The site on this target poses a mixed chemical problem. Its strands present a row of valines interrupted by acidic residues, while the surrounding loops add prolines, histidines, an arginine and an exposed tryptophan. A binder has to cover the greasy patches closely and still give the charged and polar groups suitable partners. The target is a cupin type-2 domain-containing protein, a member of a family known for its β-barrel fold, and the binder is an antibody Fv. Nobody has measured how well any of these antibodies bind; the structures and the outcomes alike are computed.

Target sequence: MQEVPQAASETVEVVDGVHLTQLAAGEAMSVQHFHIEPSAVVPEHSHPHEQVGYVITGTLTFEVDGEEFVVGPGDSYVVPGDEPHGAENRRDDPVSGIDVFSPPRTDPDWLD

Starting antibody, heavy and light variable domains: VH: QVQLPESGPRLVKPSETLSLTCSVSGESISSYYSMWTWIRQHPGKGLEWIGNIFSSGRTKYSPSLKTRLTISIDTSKNQFYLRLNSATAADTAVYYCARGTLIIRNGFFFYKEGDVWGQGTTVTVSS VL: DIVMTQSPLSLPVTPGEPASISCRSSQSVVALNFYNLLDWYLQKPGQSPQLLIYLASNRASGVPDRFSGSGSGTYFTLKISRVEAEDVGVYYCMQNRNFQLTFGQGTKVEIK

This is the structural model for those sequences.
Amino acid sequence: MQEVPQAASETVEVVDGVHLTQLAAGEAMSVQHFHIEPSAVVPEHSHPHEQVGYVITGTLTFEVDGEEFVVGPGDSYVVPGDEPHGAENRRDDPVSGIDVFSPPRTDPDWLD
Amino acid sequence: QVQLPESGPRLVKPSETLSLTCSVSGESISSYYSMWTWIRQHPGKGLEWIGNIFSSGRTKYSPSLKTRLTISIDTSKNQFYLRLNSATAADTAVYYCARGTLIIRNGFFFYKEGDVWGQGTTVTVSS
Amino acid sequence: DIVMTQSPLSLPVTPGEPASISCRSSQSVVALNFYNLLDWYLQKPGQSPQLLIYLASNRASGVPDRFSGSGSGTYFTLKISRVEAEDVGVYYCMQNRNFQLTFGQGTKVEIK
């Protein structure tokens, strides 16, 4: 067993208003914390990893294939591998939560 | 093709506000794919980052200039601005605007900073 | 503030020979445990700066393959495999973590 405290982990602002913290990772999955400022947009993207998330505070709106999904505190979601998705915090308070990825997030292919 | 001409007064008196405009052509400044940046270069010296602004209006400022610095955006004019209060001779420099472009690959987000630069404008702070 | 330190500050070169410039950061410029947010720029005499390398090792569009970047964490190198007369100018490294940009002091490359 290994603990990975958030306070000992580095938070990075990856796009305007979107802050990510890499947390625990094992052989099969990894977990990432997100903090998203009011009106911040996570642009549409895709990845091979299956993504299972949980909203802790605030409200996050997903956009998938022209359809919107509103996820509030205590709610969860699943994004299948390779499914294009975007997200936005349309409220005036921050949203935070976690995403779990399987397989673990690793180096991007295009850097090789 | 994206172009970023800088404009504004070339001579500024000490204690006055240094004000510059970057006019963006060939791209909408409202794009969330771009970060808009001010950089300066003192005579005979290297590059110094001043600050940047996103289409959201959120800014990041150099700590050394933060207390005198305002960067703003006007999406209707497709322009962003630099205002540096209480100018001194130490603010004499060539001022550049630059674009950072968001790259999205395999769920990863990165900015390619300075993939377009303005030609630069010289501002002299002198009595 | 992350301080970027370049070496050497002046680099006289002979055309056709290799050249190497180092850049050291006071803190890691790694994001999300694998991305090096380190760019290289060239400012030719009388011109605006231009992007050469992004993410430590990726050549920007139109940059000749004689330019290469390497390194990770806190130490990075720009190499020119065979210097040409047009390569003269001042080279800068820059880090971009959390959108708080800092440049190195610059390395002036000139023909001896």
């Amino acid at each position: 067993m290994q603990e990975v405290p958030q306070a000992a982990s580095e938070t990075v602002e990856v796009v305007d208003g979107v802050h990510l913290t890499q947390l625990a990772a094992g052989e099969a999955m990894s977990v990432q914390h997100f903090h998203i400022e009011p009106s911040a947009v996570v642009p549409e993207h895709s990845h091979p990893h299956e993504q299972v998330g949980y909203v802790i505070t605030g409200t996050l709106t997903f956009e998938v294939d022209g359809e919107e999904f509103v996820v509030g505190p205590g709610d969860s979601y699943v994004v299948p591998g390779d499914e294009p998705h975007g997200a936005e915090n349309r409220r005036d308070d921050p949203v935070s939560g976690i995403d779990v990825f399987s397989p673990p997030r690793t180096d991007p292919d295009w850097l090789d | 093709q994206v172009q970023l001409p800088e404009s504004g007064p070339r001579l500024v008196k000490p204690s006055e506000t240094l004000s510059l405009t970057c006019s963006v052509s060939g791209e909408s400044i409202s794009s969330y794919y771009s970060m808009w940046t001010w950089i300066r270069q003192h005579p005979g010296k290297g590059l110094e980052w001043i600050g940047n602004i996103f289409s959201s209006g959120r800014t990041k400022y150099s700590p050394s200039l933060k207390t005198r610095l305002t960067i703003s955006i006007d999406t209707s004019k497709n322009q962003f601005y630099l205002r540096l209060n209480s100018a001194t001779a130490a603010d004499t420099a060539v001022y550049y605007c630059a674009r950072g472009t968001l790259i999205i690959r395999n769920g990863f987000f990165f900015y390619k900073e300075g993939d377009v630069w303005g030609q630069g404008t010289t501002v002299t702070v002198s009595s | 503030d992350i301080v970027m330190t370049q070496s050497p500050l002046s680099l006289p070169v002979t055309p056709g020979e290799p050249a190497s410039i180092s850049c050291r950061s006071s803190q890691s410029v790694v994001a999300l445990n694998f991305y090096n947010l380190l760019d290289w720029y060239l400012q030719k005499p009388g011109q605006s700066p231009q992007l050469l390398i992004y993410l430590a090792s990726n050549r920007a569009s139109g940059v000749p393959d004689r330019f290469s970047g390497s390194g990770s964490g806190t130490y990075f190198t720009l190499k020119i495999s065979r210097v040409e007369a047009e390569d003269v100018g001042v080279y800068y490294c820059m880090q971009n973590r959390n959108f708080q940009l800092t440049f190195g002091q610059g390395t002036k490359v000139e023909i001896k």

Antibody residues are numbered sequentially along each chain, not by an antibody numbering scheme.

The first round paired two mutations, heavy-chain Y32L in CDR-H1 and light-chain L32F in CDR-L1. Heavy-chain Tyr32 had rested on the target's Pro43, and light-chain Leu32 on its Val12, Val14 and Gln22. Together they were predicted to diminish binding, so the starting antibody remained the best design so far. Heavy-chain Leu32 moved to the target's Val41, while light-chain Phe32 kept its predecessor's contacts. Nearby, heavy-chain Arg105 lost the target's Trp110, which may have contributed, but the pair cannot be separated.

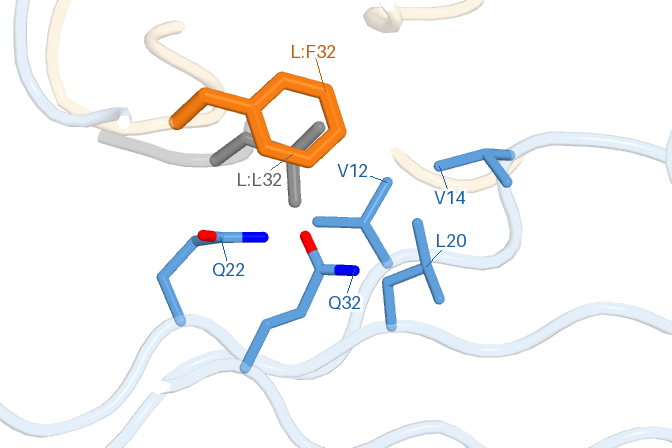
Light-chain L32F beside the target's Val12, Val14, Leu20, Gln22 and Gln32, with the old side chain in gray, the new one in orange and the target's residues in blue. Each close-up shows one of several predicted models, with close polar atoms joined by dashes; some don't hold up in repeat predictions, and the text doesn't count them.

The next round made two mutations in CDR-H3, heavy-chain N106K and F108L. Asn106 had only grazed the target around Ser46, His47 and Pro48, whereas Phe108 lay against the target's Arg105 and Pro108. The pair was predicted to leave binding about where it was, and neither mutation was kept. Lys106 reached the target's Trp110, and Leu108 touched Trp110 and Leu111, but heavy-chain Phe110 let go of that same tryptophan. The gains and losses probably offset each other.

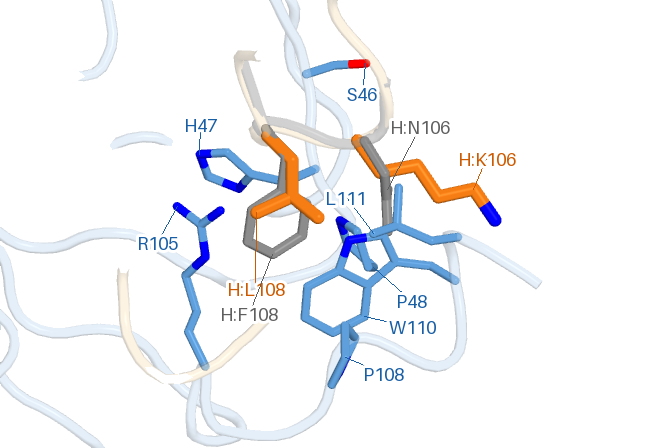
Heavy-chain N106K and F108L near the target's Ser46, His47, Pro48, Arg105, Pro108, Trp110 and Leu111.

Heavy-chain L102A then tested another CDR-H3 position, where Leu102 covered the target's Val15. This mutation was predicted to destabilize the complex, and Leu102 stayed. Ala102 made no lasting contact with the target, and heavy-chain Phe108 and Phe110 lost their hold on the target's Pro108 and Trp110. The likely reason is size: alanine is too small to replace leucine's nonpolar surface.

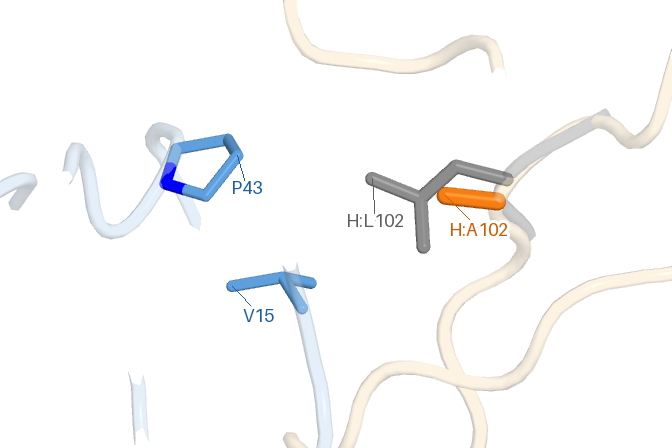
Heavy-chain L102A, with the target's Val15 and Pro43.

Heavy-chain F109L followed, also in CDR-H3. Phe109 sat among the target's Val15, Val42, Pro43 and His45. With leucine there, the antibody was predicted to bind more weakly, and the mutation was dropped. Leu109 still met Val15 and Pro43 but no longer reached Val42 or His45. The smaller, non-aromatic side chain probably covered too little of this pocket.

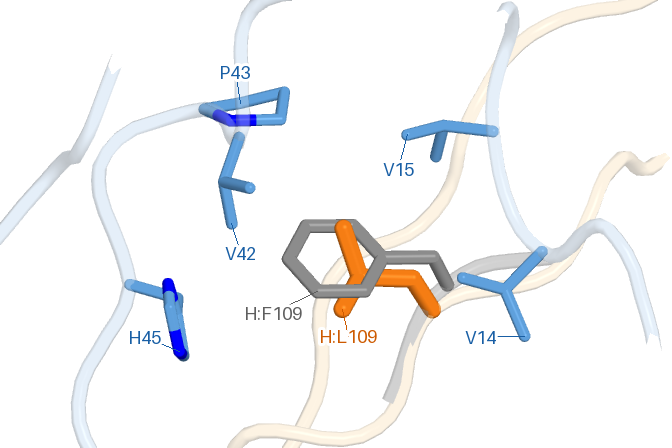
Heavy-chain F109L among the target's Val14, Val15, Val42, Pro43 and His45.

The following round combined heavy-chain R58T in CDR-H2 with light-chain N98M in CDR-L3. Arg58 formed a salt bridge with the target's Asp16 and a hydrogen bond to the backbone of its Pro38; Asn98 hydrogen-bonded to the backbone of the target's Glu13. The double mutant was predicted to bind far more weakly, and both residues were retained. Neither new side chain could be placed reliably in the model. Threonine carries no charge and methionine's side chain is a poor hydrogen-bonding partner, so the loss of polar contacts is a plausible cause, though the two shares cannot be told apart.

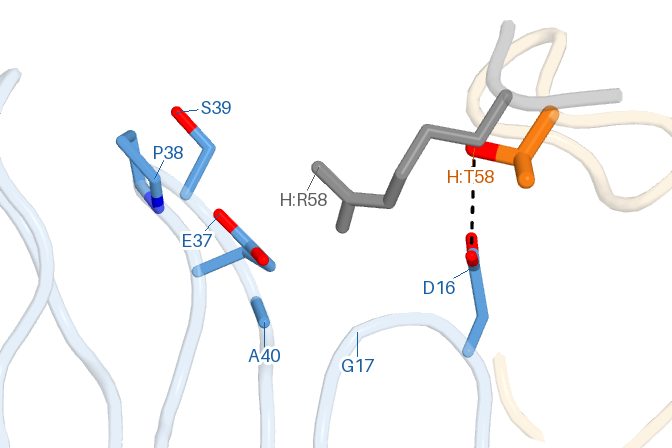
Heavy-chain R58T, with the target's Asp16, Gly17, Glu37, Pro38, Ser39 and Ala40.

Heavy-chain R58A examined the same arginine alone, with its salt bridge to the target's Asp16 and its bond to the Pro38 backbone. It, too, was predicted to diminish binding, and Arg58 remained. Ala58 made only slight contact with Asp16, and a new touch between heavy-chain Asn106 and the target's Pro48 did not compensate. Losing a positive charge opposite an acidic residue is the simplest explanation.

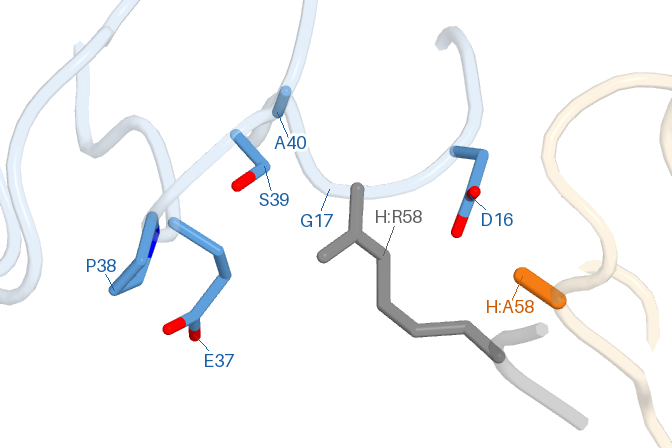
Heavy-chain R58A beside the target's Asp16, Gly17, Glu37, Pro38, Ser39 and Ala40.

Heavy-chain L102F and light-chain Y35F came next. Leu102 lay on the target's Val15, and Tyr35, in CDR-L1, on its Pro108. The combination was predicted to destabilize the complex and was not carried forward. Both new side chains actually gained a neighbor: Phe102 added the target's Pro43, and Phe35 added Trp110. However, heavy-chain Tyr32 and Ile104 left Pro43, and Tyr111 left Val15. The bulkier Phe102 may have crowded its neighbors, although Y35F could also have contributed.

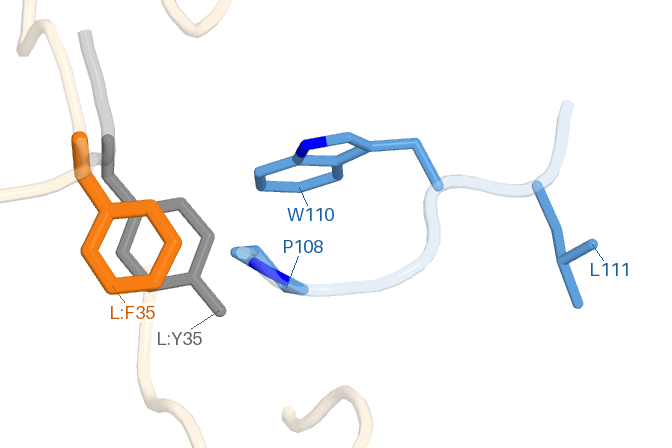
Light-chain Y35F near the target's Pro108, Trp110 and Leu111.

Heavy-chain F108Y was then joined with light-chain R97L in CDR-L3. Phe108 touched the target's Arg105 and Pro108, while Arg97 formed a salt bridge with its Glu10. The pair was predicted to boost binding, and both mutations entered the best design so far. Tyr108 kept the earlier contacts and added the target's Trp110; Leu97 gave up Glu10 and settled on Val12. A nonpolar side chain suits that valine, and an aromatic one suits the tryptophan, but this round cannot say which change mattered.

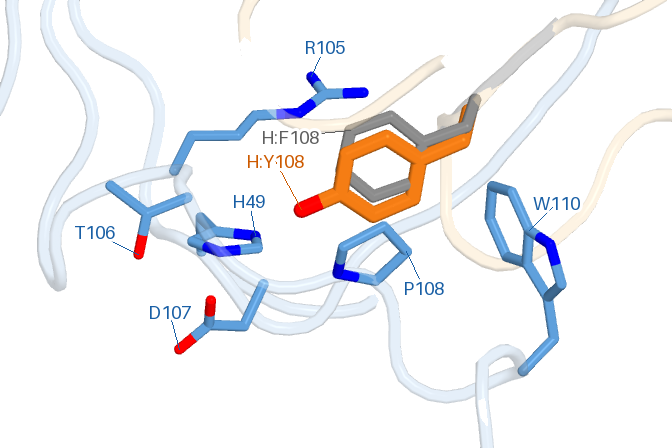
Heavy-chain F108Y around the target's His49, Arg105, Thr106, Asp107, Pro108 and Trp110.

On that background, light-chain F99L altered CDR-L3, where Phe99 covered the target's Glu13, Val14 and Val15. The mutant was predicted to bind more tightly, and Leu99 was carried forward. Leu99 kept only the Glu13 contact, while light-chain Asn98 picked up the target's Val12. Heavy-chain Phe109 also lost Pro43, and light-chain Ala31 lost Val12. On balance, the contacts do not explain the gain.

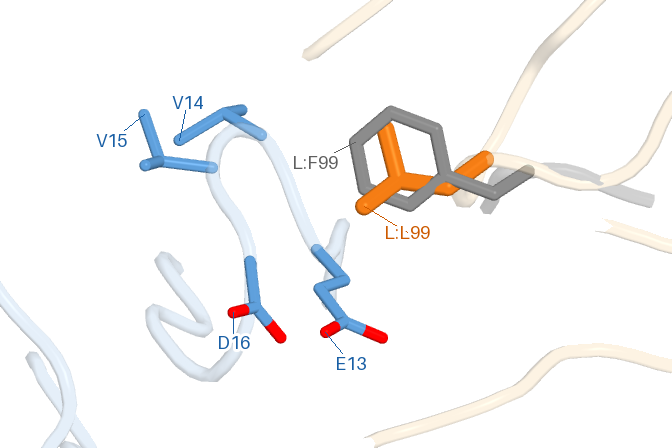
Light-chain F99L, with the target's Glu13, Val14, Val15 and Asp16.

Light-chain N33H went into CDR-L1, at a residue that only brushed the target's Asp107. It was predicted to make no real difference, and Asn33 stayed. His33 still brushed Asp107 and now Gln22 as well; light-chain Ala31 regained Val12, while Phe34 lost the target's Arg105. A position at the margin of the contact probably has little leverage.

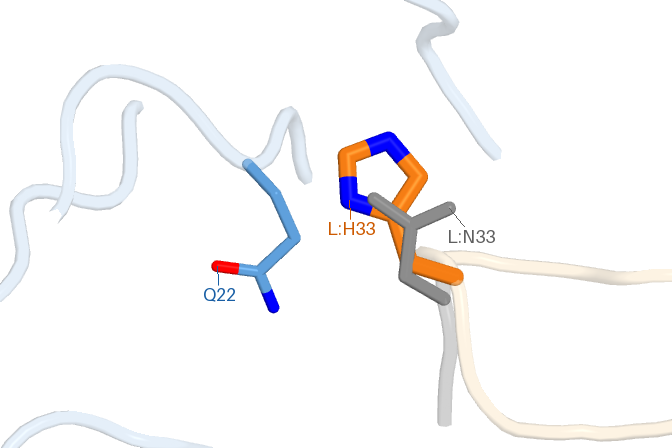
Light-chain N33H beside the target's Gln22.

Light-chain L32M returned to CDR-L1, where Leu32 nestled among the target's Val12, Val14, Leu20 and Gln22. The prediction was again neutral, and leucine was kept. Met32 held on to all of these except Val12. The two side chains are both nonpolar and of similar size, which fits the result.

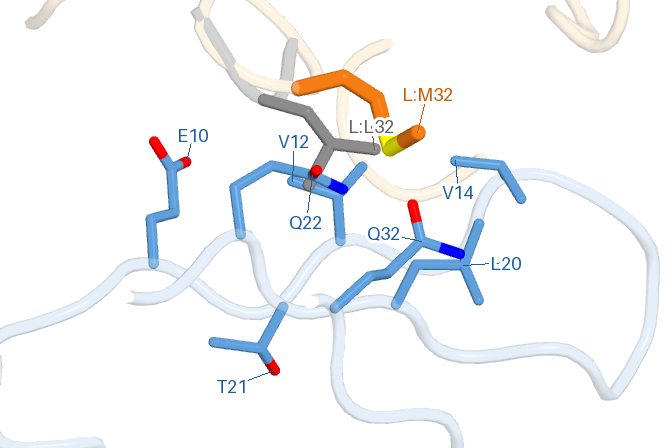
Light-chain L32M among the target's Glu10, Val12, Val14, Leu20, Thr21, Gln22 and Gln32.

Heavy-chain Y108W revisited the tyrosine acquired earlier, which touched the target's Arg105 and Pro108 and hydrogen-bonded to the backbone of Thr106. Binding was predicted to hold steady, and Tyr108 remained. Trp108 gained the target's Trp110 but gave up the hydrogen bond. More aromatic contact may have balanced the polar loss.

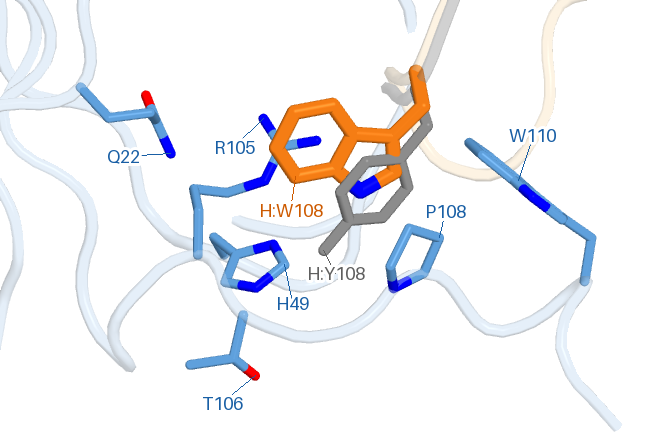
Heavy-chain Y108W near the target's Gln22, His49, Arg105, Thr106, Pro108 and Trp110.

Heavy-chain Y32L was now tried alone, in a background where Tyr32 already lay on the target's Val41. It was predicted to stabilize the complex, and Leu32 joined the best design so far. Leu32 touched the same valine, so the contacts barely changed; a wholly nonpolar side chain may simply suit that surface better. The earlier setback with this mutation had come alongside light-chain L32F and in a different background.

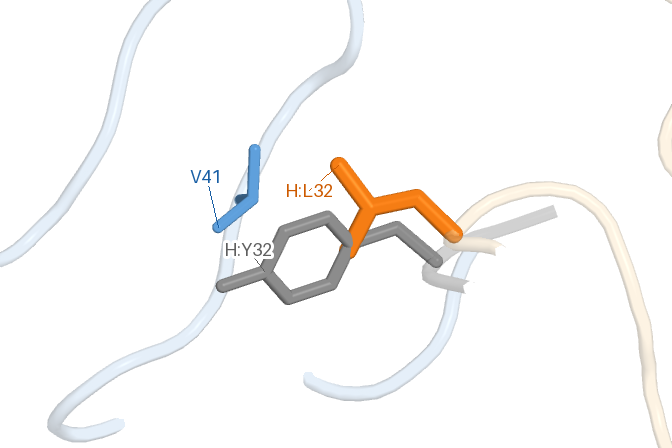
Heavy-chain Y32L at the target's Val41.

Two CDR-H3 mutations followed together, heavy-chain L102F and R105S. Leu102 covered the target's Val15 and Pro43, and the antibody's Arg105 lay against the target's Trp110. The pair was predicted to weaken binding severely and was rejected. Phe102 kept both of its contacts, whereas Ser105 had no stable partner and heavy-chain Phe109 lost Val15. Serine is probably too short to cover the tryptophan, but L102F may share the blame.

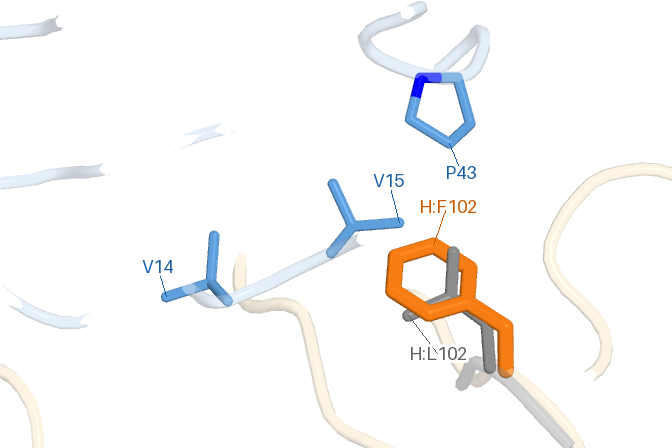
Heavy-chain L102F, with the target's Val14, Val15 and Pro43.

Heavy-chain L102R and N106S were also made together. Leu102 again covered the target's Val15 and Pro43, and Asn106 touched its Pro48. This pair was predicted to diminish binding drastically, leaving the best design so far unchanged. Arg102 only skimmed its old neighbors. Ser106 gained hydrogen bonds to the target's Arg105 and the backbone of Asp109, and Tyr108 gained others to Gln32 and Arg105, yet Ile104 lost Pro43 and His45. A charged side chain probably sits poorly against valine and proline, though N106S cannot be cleared.

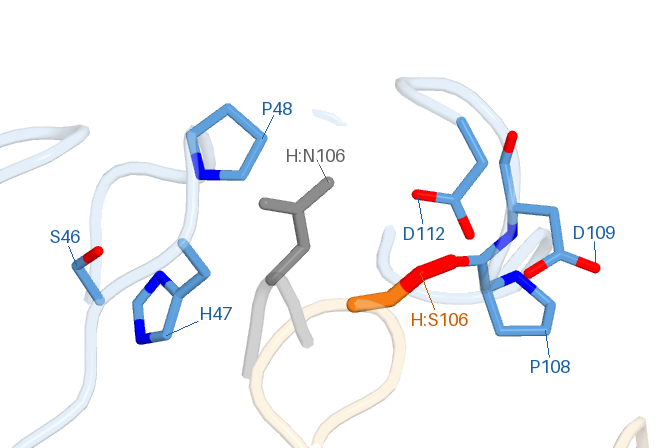
Heavy-chain N106S beside the target's Ser46, His47, Pro48, Pro108, Asp109 and Asp112.

The overall best was therefore the antibody carrying heavy-chain Y32L and F108Y with light-chain R97L and F99L, and it was predicted to bind much more tightly than the starting design.

Final antibody: VH: QVQLPESGPRLVKPSETLSLTCSVSGESISSLYSMWTWIRQHPGKGLEWIGNIFSSGRTKYSPSLKTRLTISIDTSKNQFYLRLNSATAADTAVYYCARGTLIIRNGYFFYKEGDVWGQGTTVTVSS VL: DIVMTQSPLSLPVTPGEPASISCRSSQSVVALNFYNLLDWYLQKPGQSPQLLIYLASNRASGVPDRFSGSGSGTYFTLKISRVEAEDVGVYYCMQNLNLQLTFGQGTKVEIK

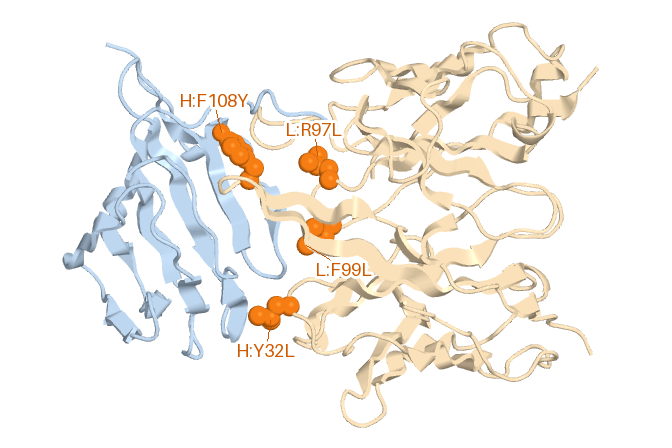
The whole final complex, with the target in pale blue, the antibody in pale orange and the side chains that differ from the start as orange spheres.

For this target, the predictions favored a heavy chain that combines one well-placed positive charge with a snug nonpolar core. Position 58 needs arginine for the target's Asp16 and the Pro38 backbone; removing it alone was costly. Position 109 needs phenylalanine rather than leucine. Position 102 favors leucine: alanine was too small, and phenylalanine and arginine appeared only in losing pairs, so the case against them is less certain. Arginine at 105 looks worth keeping against Trp110, although its replacement was never tested alone. Leucine suits position 32 in the final background, while position 108 accepts tyrosine or tryptophan equally.

On the light chain, the predictions favored leucine at 99 and tolerated leucine or methionine at 32. Leucine at 97 arrived with F108Y, so its own value remains open, as does the cost of replacing Asn98. The main things to avoid are shrinking the nonpolar core, putting charge against Val15 and Pro43, and stripping the positive charge that faces Asp16.